Interviewer: The target is a bacterial acyltransferase, with this sequence: MRQVLKKIIVLWFKIRLGKYGRNSWLSPKGVYLYPKKIEIGNNVYIGHGATISCKSGLKIGDGVTIGPGLTIMGGDHNFHTVGKRLFEVETGGENLPVLIEDDVWIGAKTIILKGVVIGEGSVIGAGSVVTKKIPPYTICAGNPARKINPRFSDEDLKAHLKIVESRYEFDKIRVKEK

The starting minibinder is: MSEAEKIVLYALLSAKSEEAREKAKKLYRELMKEQFGNASDEEIDKNFELYLKYVLKNAEEVLKILQ

Modelled complex:
Amino acid sequence: MRQVLKKIIVLWFKIRLGKYGRNSWLSPKGVYLYPKKIEIGNNVYIGHGATISCKSGLKIGDGVTIGPGLTIMGGDHNFHTVGKRLFEVETGGENLPVLIEDDVWIGAKTIILKGVVIGEGSVIGAGSVVTKKIPPYTICAGNPARKINPRFSDEDLKAHLKIVESRYEFDKIRVKEK
Amino acid sequence: MSEAEKIVLYALLSAKSEEAREKAKKLYRELMKEQFGNASDEEIDKNFELYLKYVLKNAEEVLKILQ
Repeated sequence: MRQVLKKIIVLWFKIRLGKYGRNSWLSPKGVYLYPKKIEIGNNVYIGHGATISCKSGLKIGDGVTIGPGLTIMGGDHNFHTVGKRLFEVETGGENLPVLIEDDVWIGAKTIILKGVVIGEGSVIGAGSVVTKKIPPYTICAGNPARKINPRFSDEDLKAHLKIVESRYEFDKIRVKEK
Repeated sequence: MSEAEKIVLYALLSAKSEEAREKAKKLYRELMKEQFGNASDEEIDKNFELYLKYVLKNAEEVLKILQ
């Protein structure tokens, strides 16, 4: 009974999004602007109350879990136009897509600015504001979000990357963190 | 029979019944407006046409949903 409703909701998204992977669930209780620019992979969950406005595109990989109240903001006014007040400047800016890689967990009420890349395997604490790239396998939180800890010890990360056949190599992750 | 199950049934019957098509459209609009609180009537109606095309093209797979 409830399964039929869920299938109709899933089909709504499959028809409208650019890509909708298998075994994924997006809450209908959200705002999804520019749906053809939204691509989600397999095993993705997006909770209630999302507001997604990413004109330049949003790509979400596989196995991503997102708590309620996600906000992805698009569109900026140019702050640097001399001789015009901010309301006089047309909406514009660079083509700044958002990428959320595989195996990311995003806590409730997180805000992600356009142009952000959240690296594979990372965890974003609830209530965070993500303004810059998040490296892979990193636990981050805050406003603005900052690294708290790596997700794994060095040994566990090496083992994990091998088991999940990650495209990331241990040395590239740890070298950039140093 | 749930409202969702009625939508699927009437959508399947719509190939040979304009009455079934109209029932499916009405139920779909009401249910999707409830589920997608920010969707406009125009957006829902446009999506209904695409939904109907999908259902009729994939009728055997869709029928299994009712089972």

Designer: All structures and binding effects here are computed, and none comes from a measurement.

Interviewer: Is the binder mutation pair E34R+I65F harmful or helpful to the complex?

Designer: Neither; it is predicted to be roughly neutral. Position 34, in helix 2, hydrogen-bonds to target K29 through a backbone contact with either side chain. In helix 3, phenylalanine lies against target V4 and K7 as isoleucine does. The starting design remains the reference.

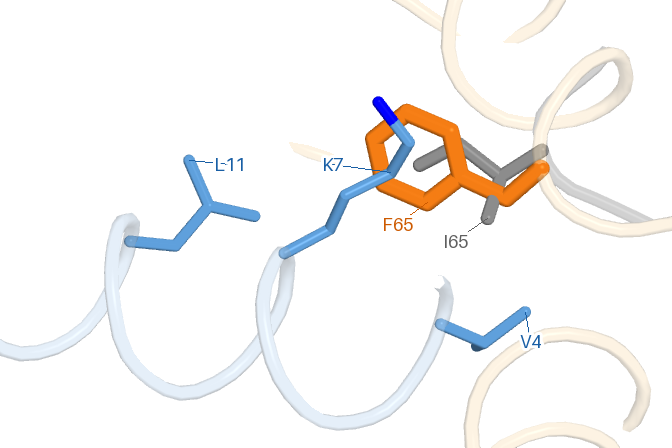
I65F beside target V4, K7 and L11, with the old side chain gray, the new one orange and target residues blue. The close-ups each come from a single predicted structure, whose polar contacts are dashed; only those that persist from model to model count as bonds in the text.

Interviewer: Does Y28R+E43Y leave affinity intact?

Designer: No, predicted affinity drops sharply. In the reference, Y28 in helix 2 rests on target W12, and E43 in helix 3 forms a salt bridge with target R16. The variant has no reliable placement. Losing either the aromatic contact or the charge pair could be responsible.

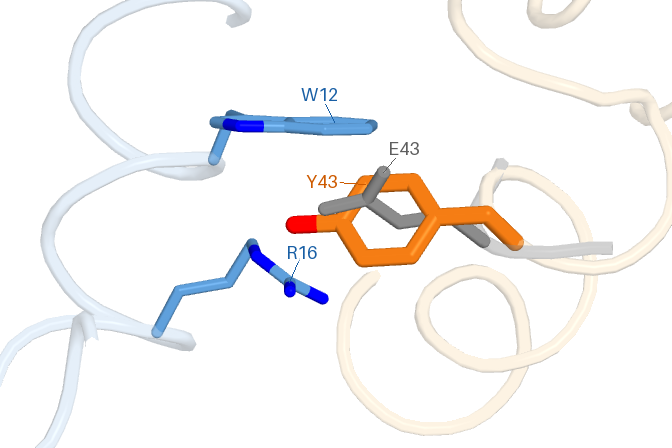
E43Y near target W12 and R16, with the variant laid onto the earlier design's pose.

Interviewer: After S2V+A4P, how well does the binder bind?

Designer: Probably less well than before. Position 2, in the opening loop, loses its contact with target M1. Proline still touches target V4 and L5, but might disturb helix 1. The two effects can't be separated, and neither mutation stays.

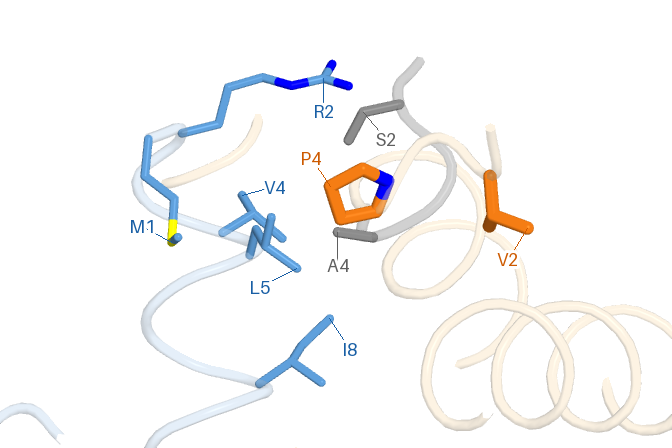
S2V and A4P beside target M1, R2, V4, L5 and I8.

Interviewer: Would you expect V8D+Y28A to destabilise the complex?

Designer: Yes, probably severely, and no dependable pose emerges. Binder V8, in helix 1, only grazes target V4 and I8, so aspartate would put a charge near hydrophobic groups. Alanine also removes the ring that meets target W12. Either could be costly.

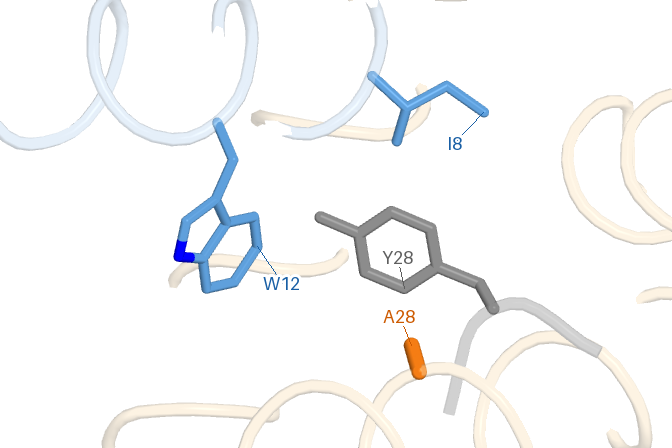
Y28A beside target I8 and W12.

Interviewer: Is F36M+I65L tolerated without loss of affinity?

Designer: Yes, and predicted affinity even improves. In the loop after helix 2, methionine keeps phenylalanine's contacts with target I9, W12 and P28 but drops F13. Neighbouring G37 gains a backbone hydrogen bond to target P28, perhaps because a flexible side chain lets the loop settle. L65 keeps target K7 and loses V4. The pair becomes the reference.

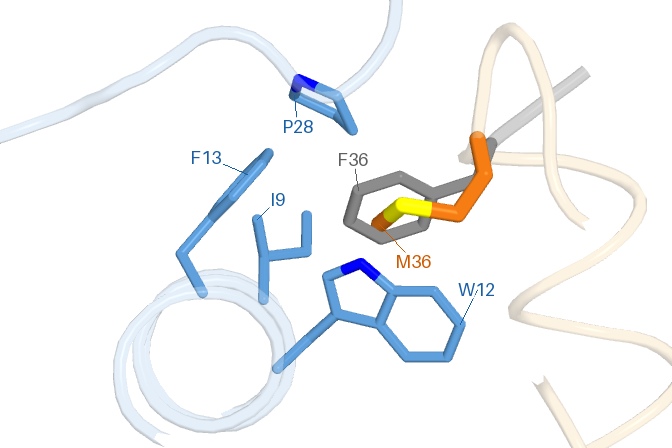
F36M among target I9, W12, F13 and P28.

Interviewer: Does I44K+Y51M help or harm the complex?

Designer: It is predicted to do great harm, leaving the binder's position uncertain. Both residues are in helix 3, where I44 contacts target W12 and Y51 covers target I8 and L11. That hydrophobic surface may be poorly served by the added charge, the missing ring, or both.

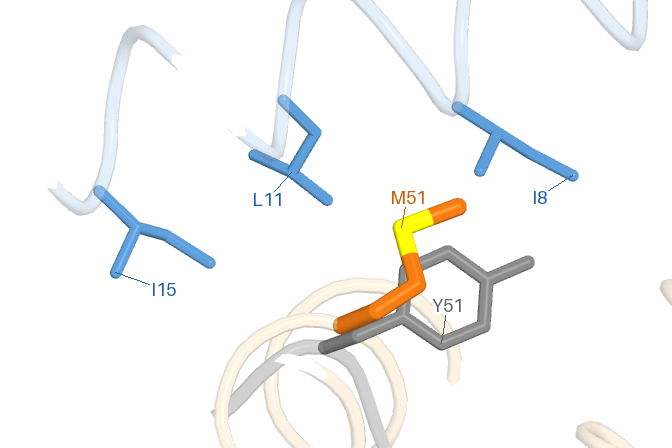
Y51M near target I8, L11 and I15, with the variant laid onto the earlier design's pose.

Interviewer: Does affinity survive L50K?

Designer: It actually increases, according to the prediction. This helix 3 position touches target I15 before and after, while binder N47 loses contact with target R16. The contacts don't explain the gain, though lysine can offer its carbon chain for packing and leave its charge in water. L50K joins the reference.

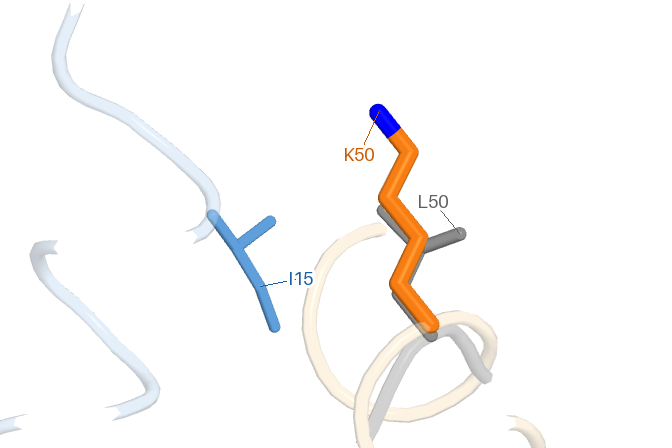
L50K beside target I15.

Interviewer: How well does it bind with M36F+N47A?

Designer: Probably far less well. F36 regains target F13, but binder G37 and Q35 lose their hydrogen bonds to target P28 and K29. In helix 3, position 47 keeps target W12 and loses I15, while binder Y28 shifts from target W12 to I8. This trial alone can't divide the blame.

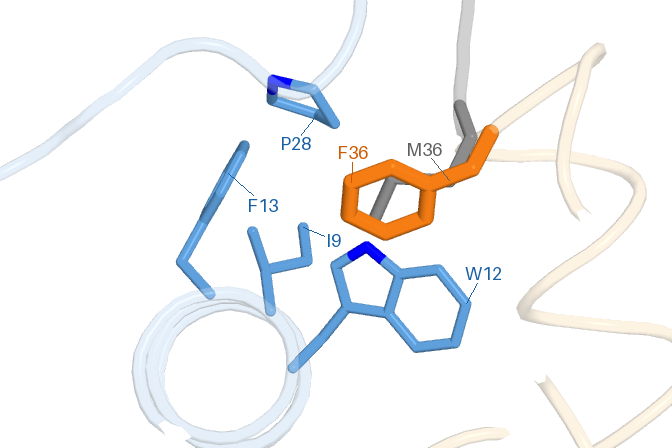
M36F among target I9, W12, F13 and P28.

Interviewer: Would you expect N47A alone to destabilise the complex?

Designer: Yes, likely by a large margin. Alanine still touches target W12 and I15, yet binder Y28 again leaves W12. I infer that asparagine's larger, polar side chain supports the fit around that tryptophan.

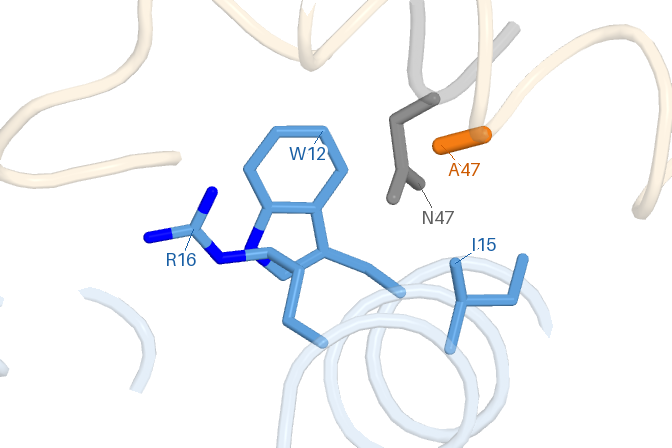
N47A beside target W12, I15 and R16.

Interviewer: Is M36F tolerated on its own?

Designer: No, predicted affinity is lost. The ring adds target F13, but binder G37 loses its bond to target P28 and binder N38 leaves target V31. This isolates an advantage for methionine, which may suit the loop's shape better.

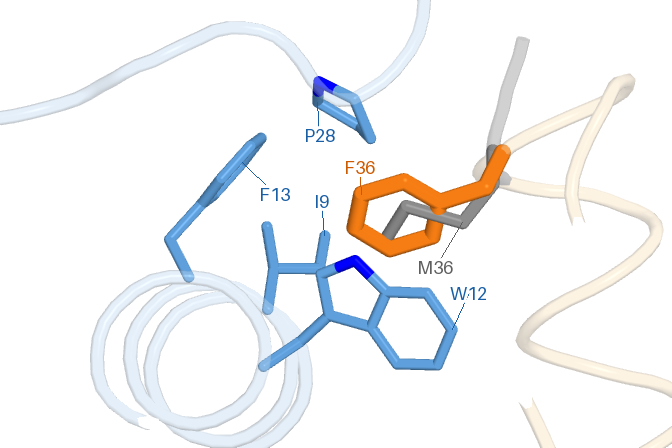
M36F among target I9, W12, F13 and P28.

Interviewer: Is Q35Y+M36F harmful or helpful?

Designer: Harmful, in the prediction. Q35, at the end of helix 2, touches target L5 and hydrogen-bonds to K29. Tyrosine adds target I9 and P28 but loses that bond, and F36 trades target I9 for F13. The bonds from binder E34 and G37 also disappear. Since M36F is unfavorable alone, tyrosine's own effect is unclear.

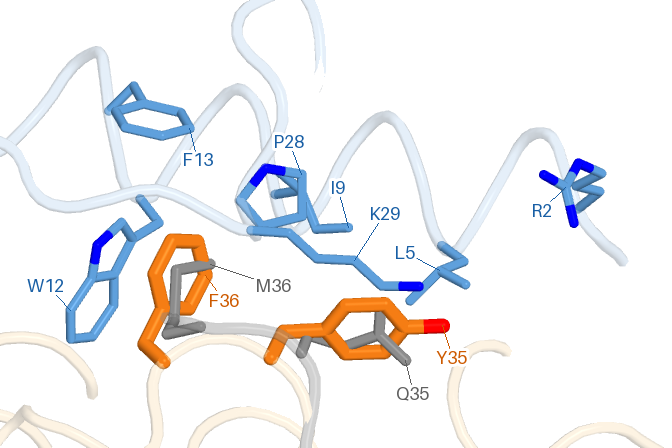
Q35Y and M36F among target L5, I9, W12, F13, P28 and K29.

Interviewer: Does Q35Y+N47A leave affinity intact?

Designer: No, computed affinity falls steeply. Y35 touches target L5 and P28 without bonding to K29, A47 loses target I15, and binder Y28 leaves target W12. N47A alone could account for a fall this large.

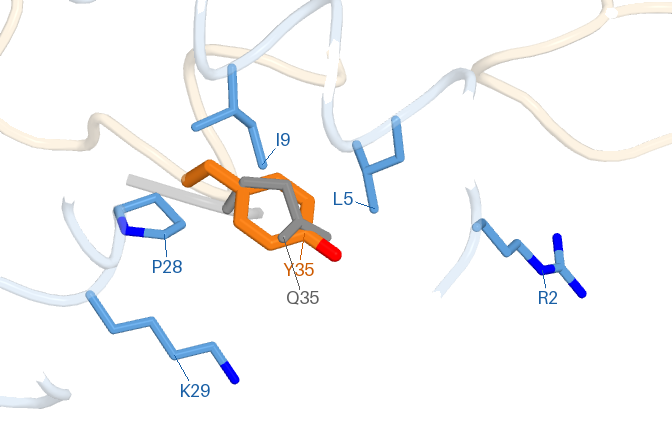
Q35Y beside target R2, L5, I9, P28 and K29.

Interviewer: After V8M+Q35Y, how well does it bind?

Designer: Probably better than before. The longer M8 makes steady contact with target V4. Y35 lies against target L5, P28 and K29, and bonds backbone to backbone with K29. Binder Y54 gains a hydrogen bond to target K7, though E34 and G37 lose theirs. Fuller hydrophobic packing may explain the gain, but neither mutation is isolated. Both enter the reference.

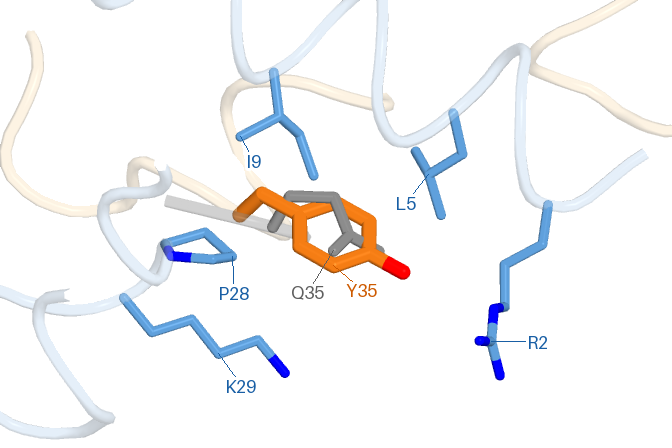
Q35Y beside target R2, L5, I9, P28 and K29.

Interviewer: Would you expect K16N+Y51F to destabilise the complex?

Designer: No, stability likely stays about the same. Binder position 16, in helix 1, has no lasting target contact either way. F51 covers target I8 and L11 as tyrosine does, suggesting the hydroxyl is dispensable. The reference is unchanged.

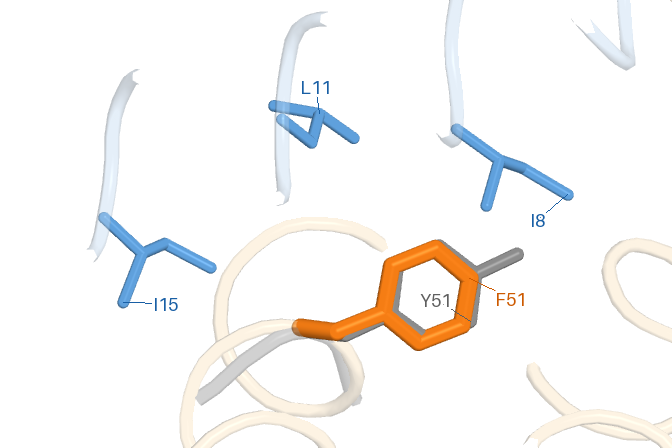
Y51F beside target I8, L11 and I15.

Interviewer: Is N47G tolerated?

Designer: No, predicted affinity declines. In this reference, N47 touches target W12, I15 and R16, whereas glycine only brushes the first two. As with alanine, shrinking the side chain probably weakens the fit, and glycine may also loosen the helix.

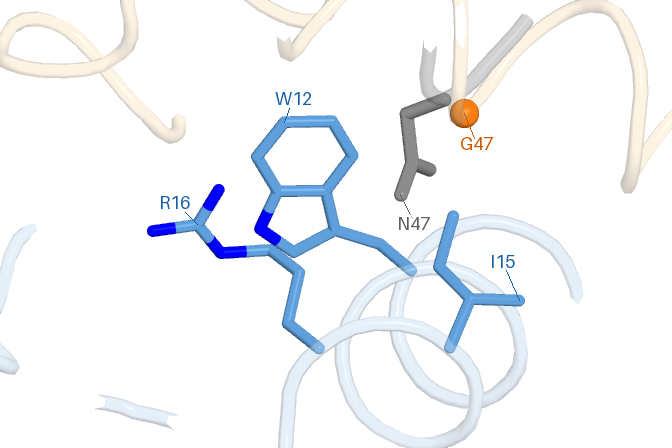
N47G beside target W12, I15 and R16.

Interviewer: Does K50F+L65A harm or help the complex?

Designer: It is expected to harm it greatly. F50 still meets target I15, but A65 loses target K7 and scarcely reaches V4. Binder Y35 also loses its bond to target K29. Lost bulk at 65 or lost charge at 50 could each contribute.

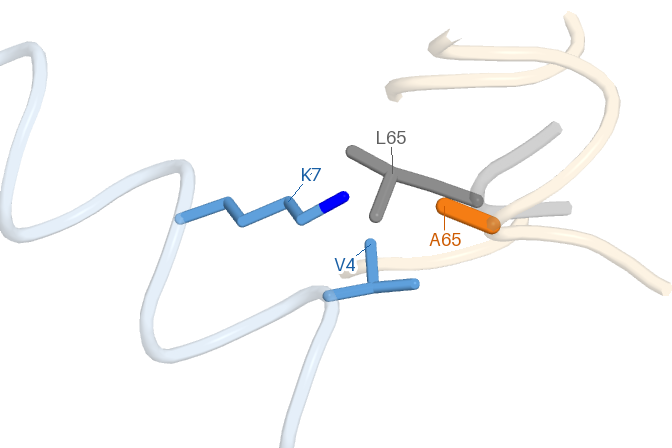
L65A beside target V4 and K7.

Interviewer: Is affinity preserved with I44M+Y54E?

Designer: No, predicted affinity drops heavily, and the variant can't be placed with confidence. In the reference, I44 meets target W12, while Y54 in helix 3 lies against target K7 and L11 and hydrogen-bonds to K7. Glutamate could pair with lysine but would poorly replace the ring's packing. I44M may share the blame.

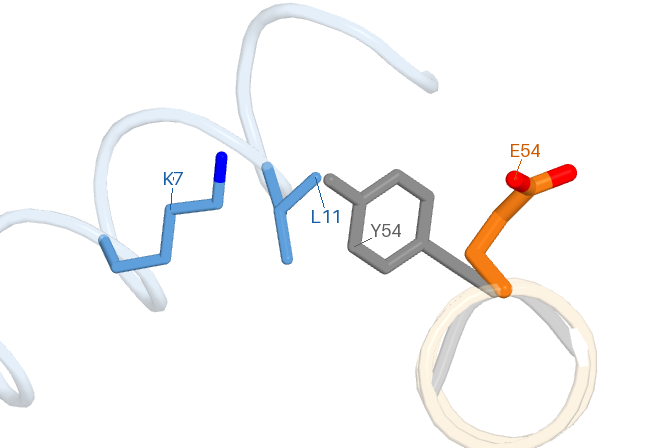
Y54E near target K7 and L11, with the variant laid onto the earlier design's pose.

Interviewer: How well does it bind after E43W?

Designer: Probably much less well, with no trustworthy pose. Tryptophan can't make glutamate's salt bridge to target R16. That suggests the charge pair matters, consistent with the earlier trial containing E43Y, although aromatic bulk could also interfere.

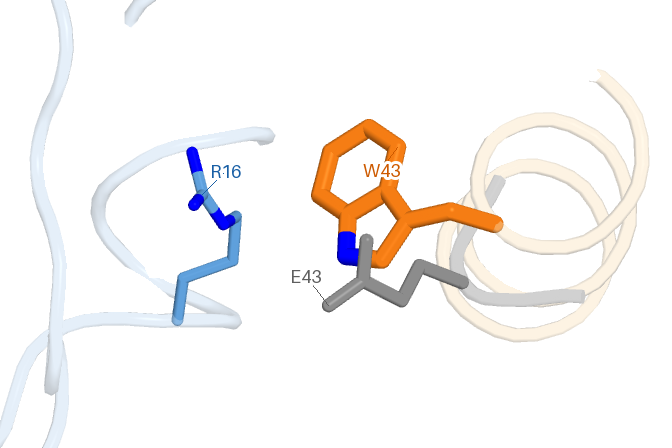
E43W beside target R16.

Interviewer: Which design is best overall?

Designer: The one carrying V8M+Q35Y+F36M+L50K+I65L. It is predicted to bind far better than the start, with a confidently modelled interface.

Its sequence is: MSEAEKIMLYALLSAKSEEAREKAKKLYRELMKEYMGNASDEEIDKNFEKYLKYVLKNAEEVLKLLQ

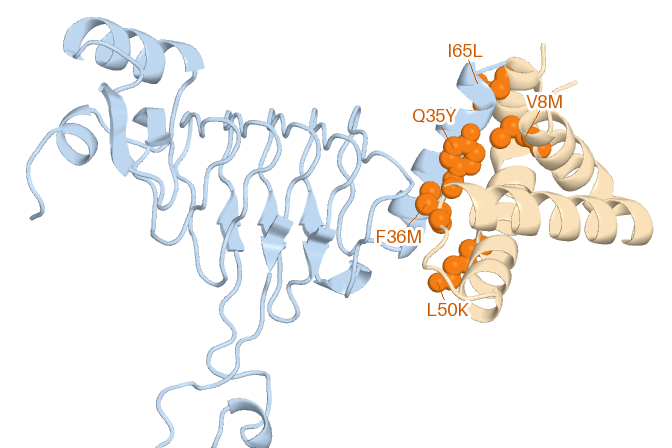
The whole final complex, with the target pale blue, the binder pale orange and side chains that differ from the start as orange spheres.

Interviewer: What does this target want from a binder?

Designer: The predictions favor hydrophobic cover along the target helix from V4 to I15, with W12 surrounded by binder M32, M36, A39, I44 and N47. Single mutations give the clearest guidance: flexible methionine over phenylalanine at 36, glutamate at 43 facing target R16, asparagine at 47, and lysine over leucine at 50.

Paired mutations add less certain preferences: methionine at 8 with tyrosine at 35, which reaches target P28 and K29; an aromatic ring at 51; tyrosine at 28 and 54; and a sizeable hydrophobic residue at 65 near target K7.

The predictions argue against shrinking N47 or making position 43 aromatic, and more tentatively against charges at 8, 28, 44 or 54. An extra contact, like the one F36 makes, need not improve predicted binding when neighbouring interactions are lost.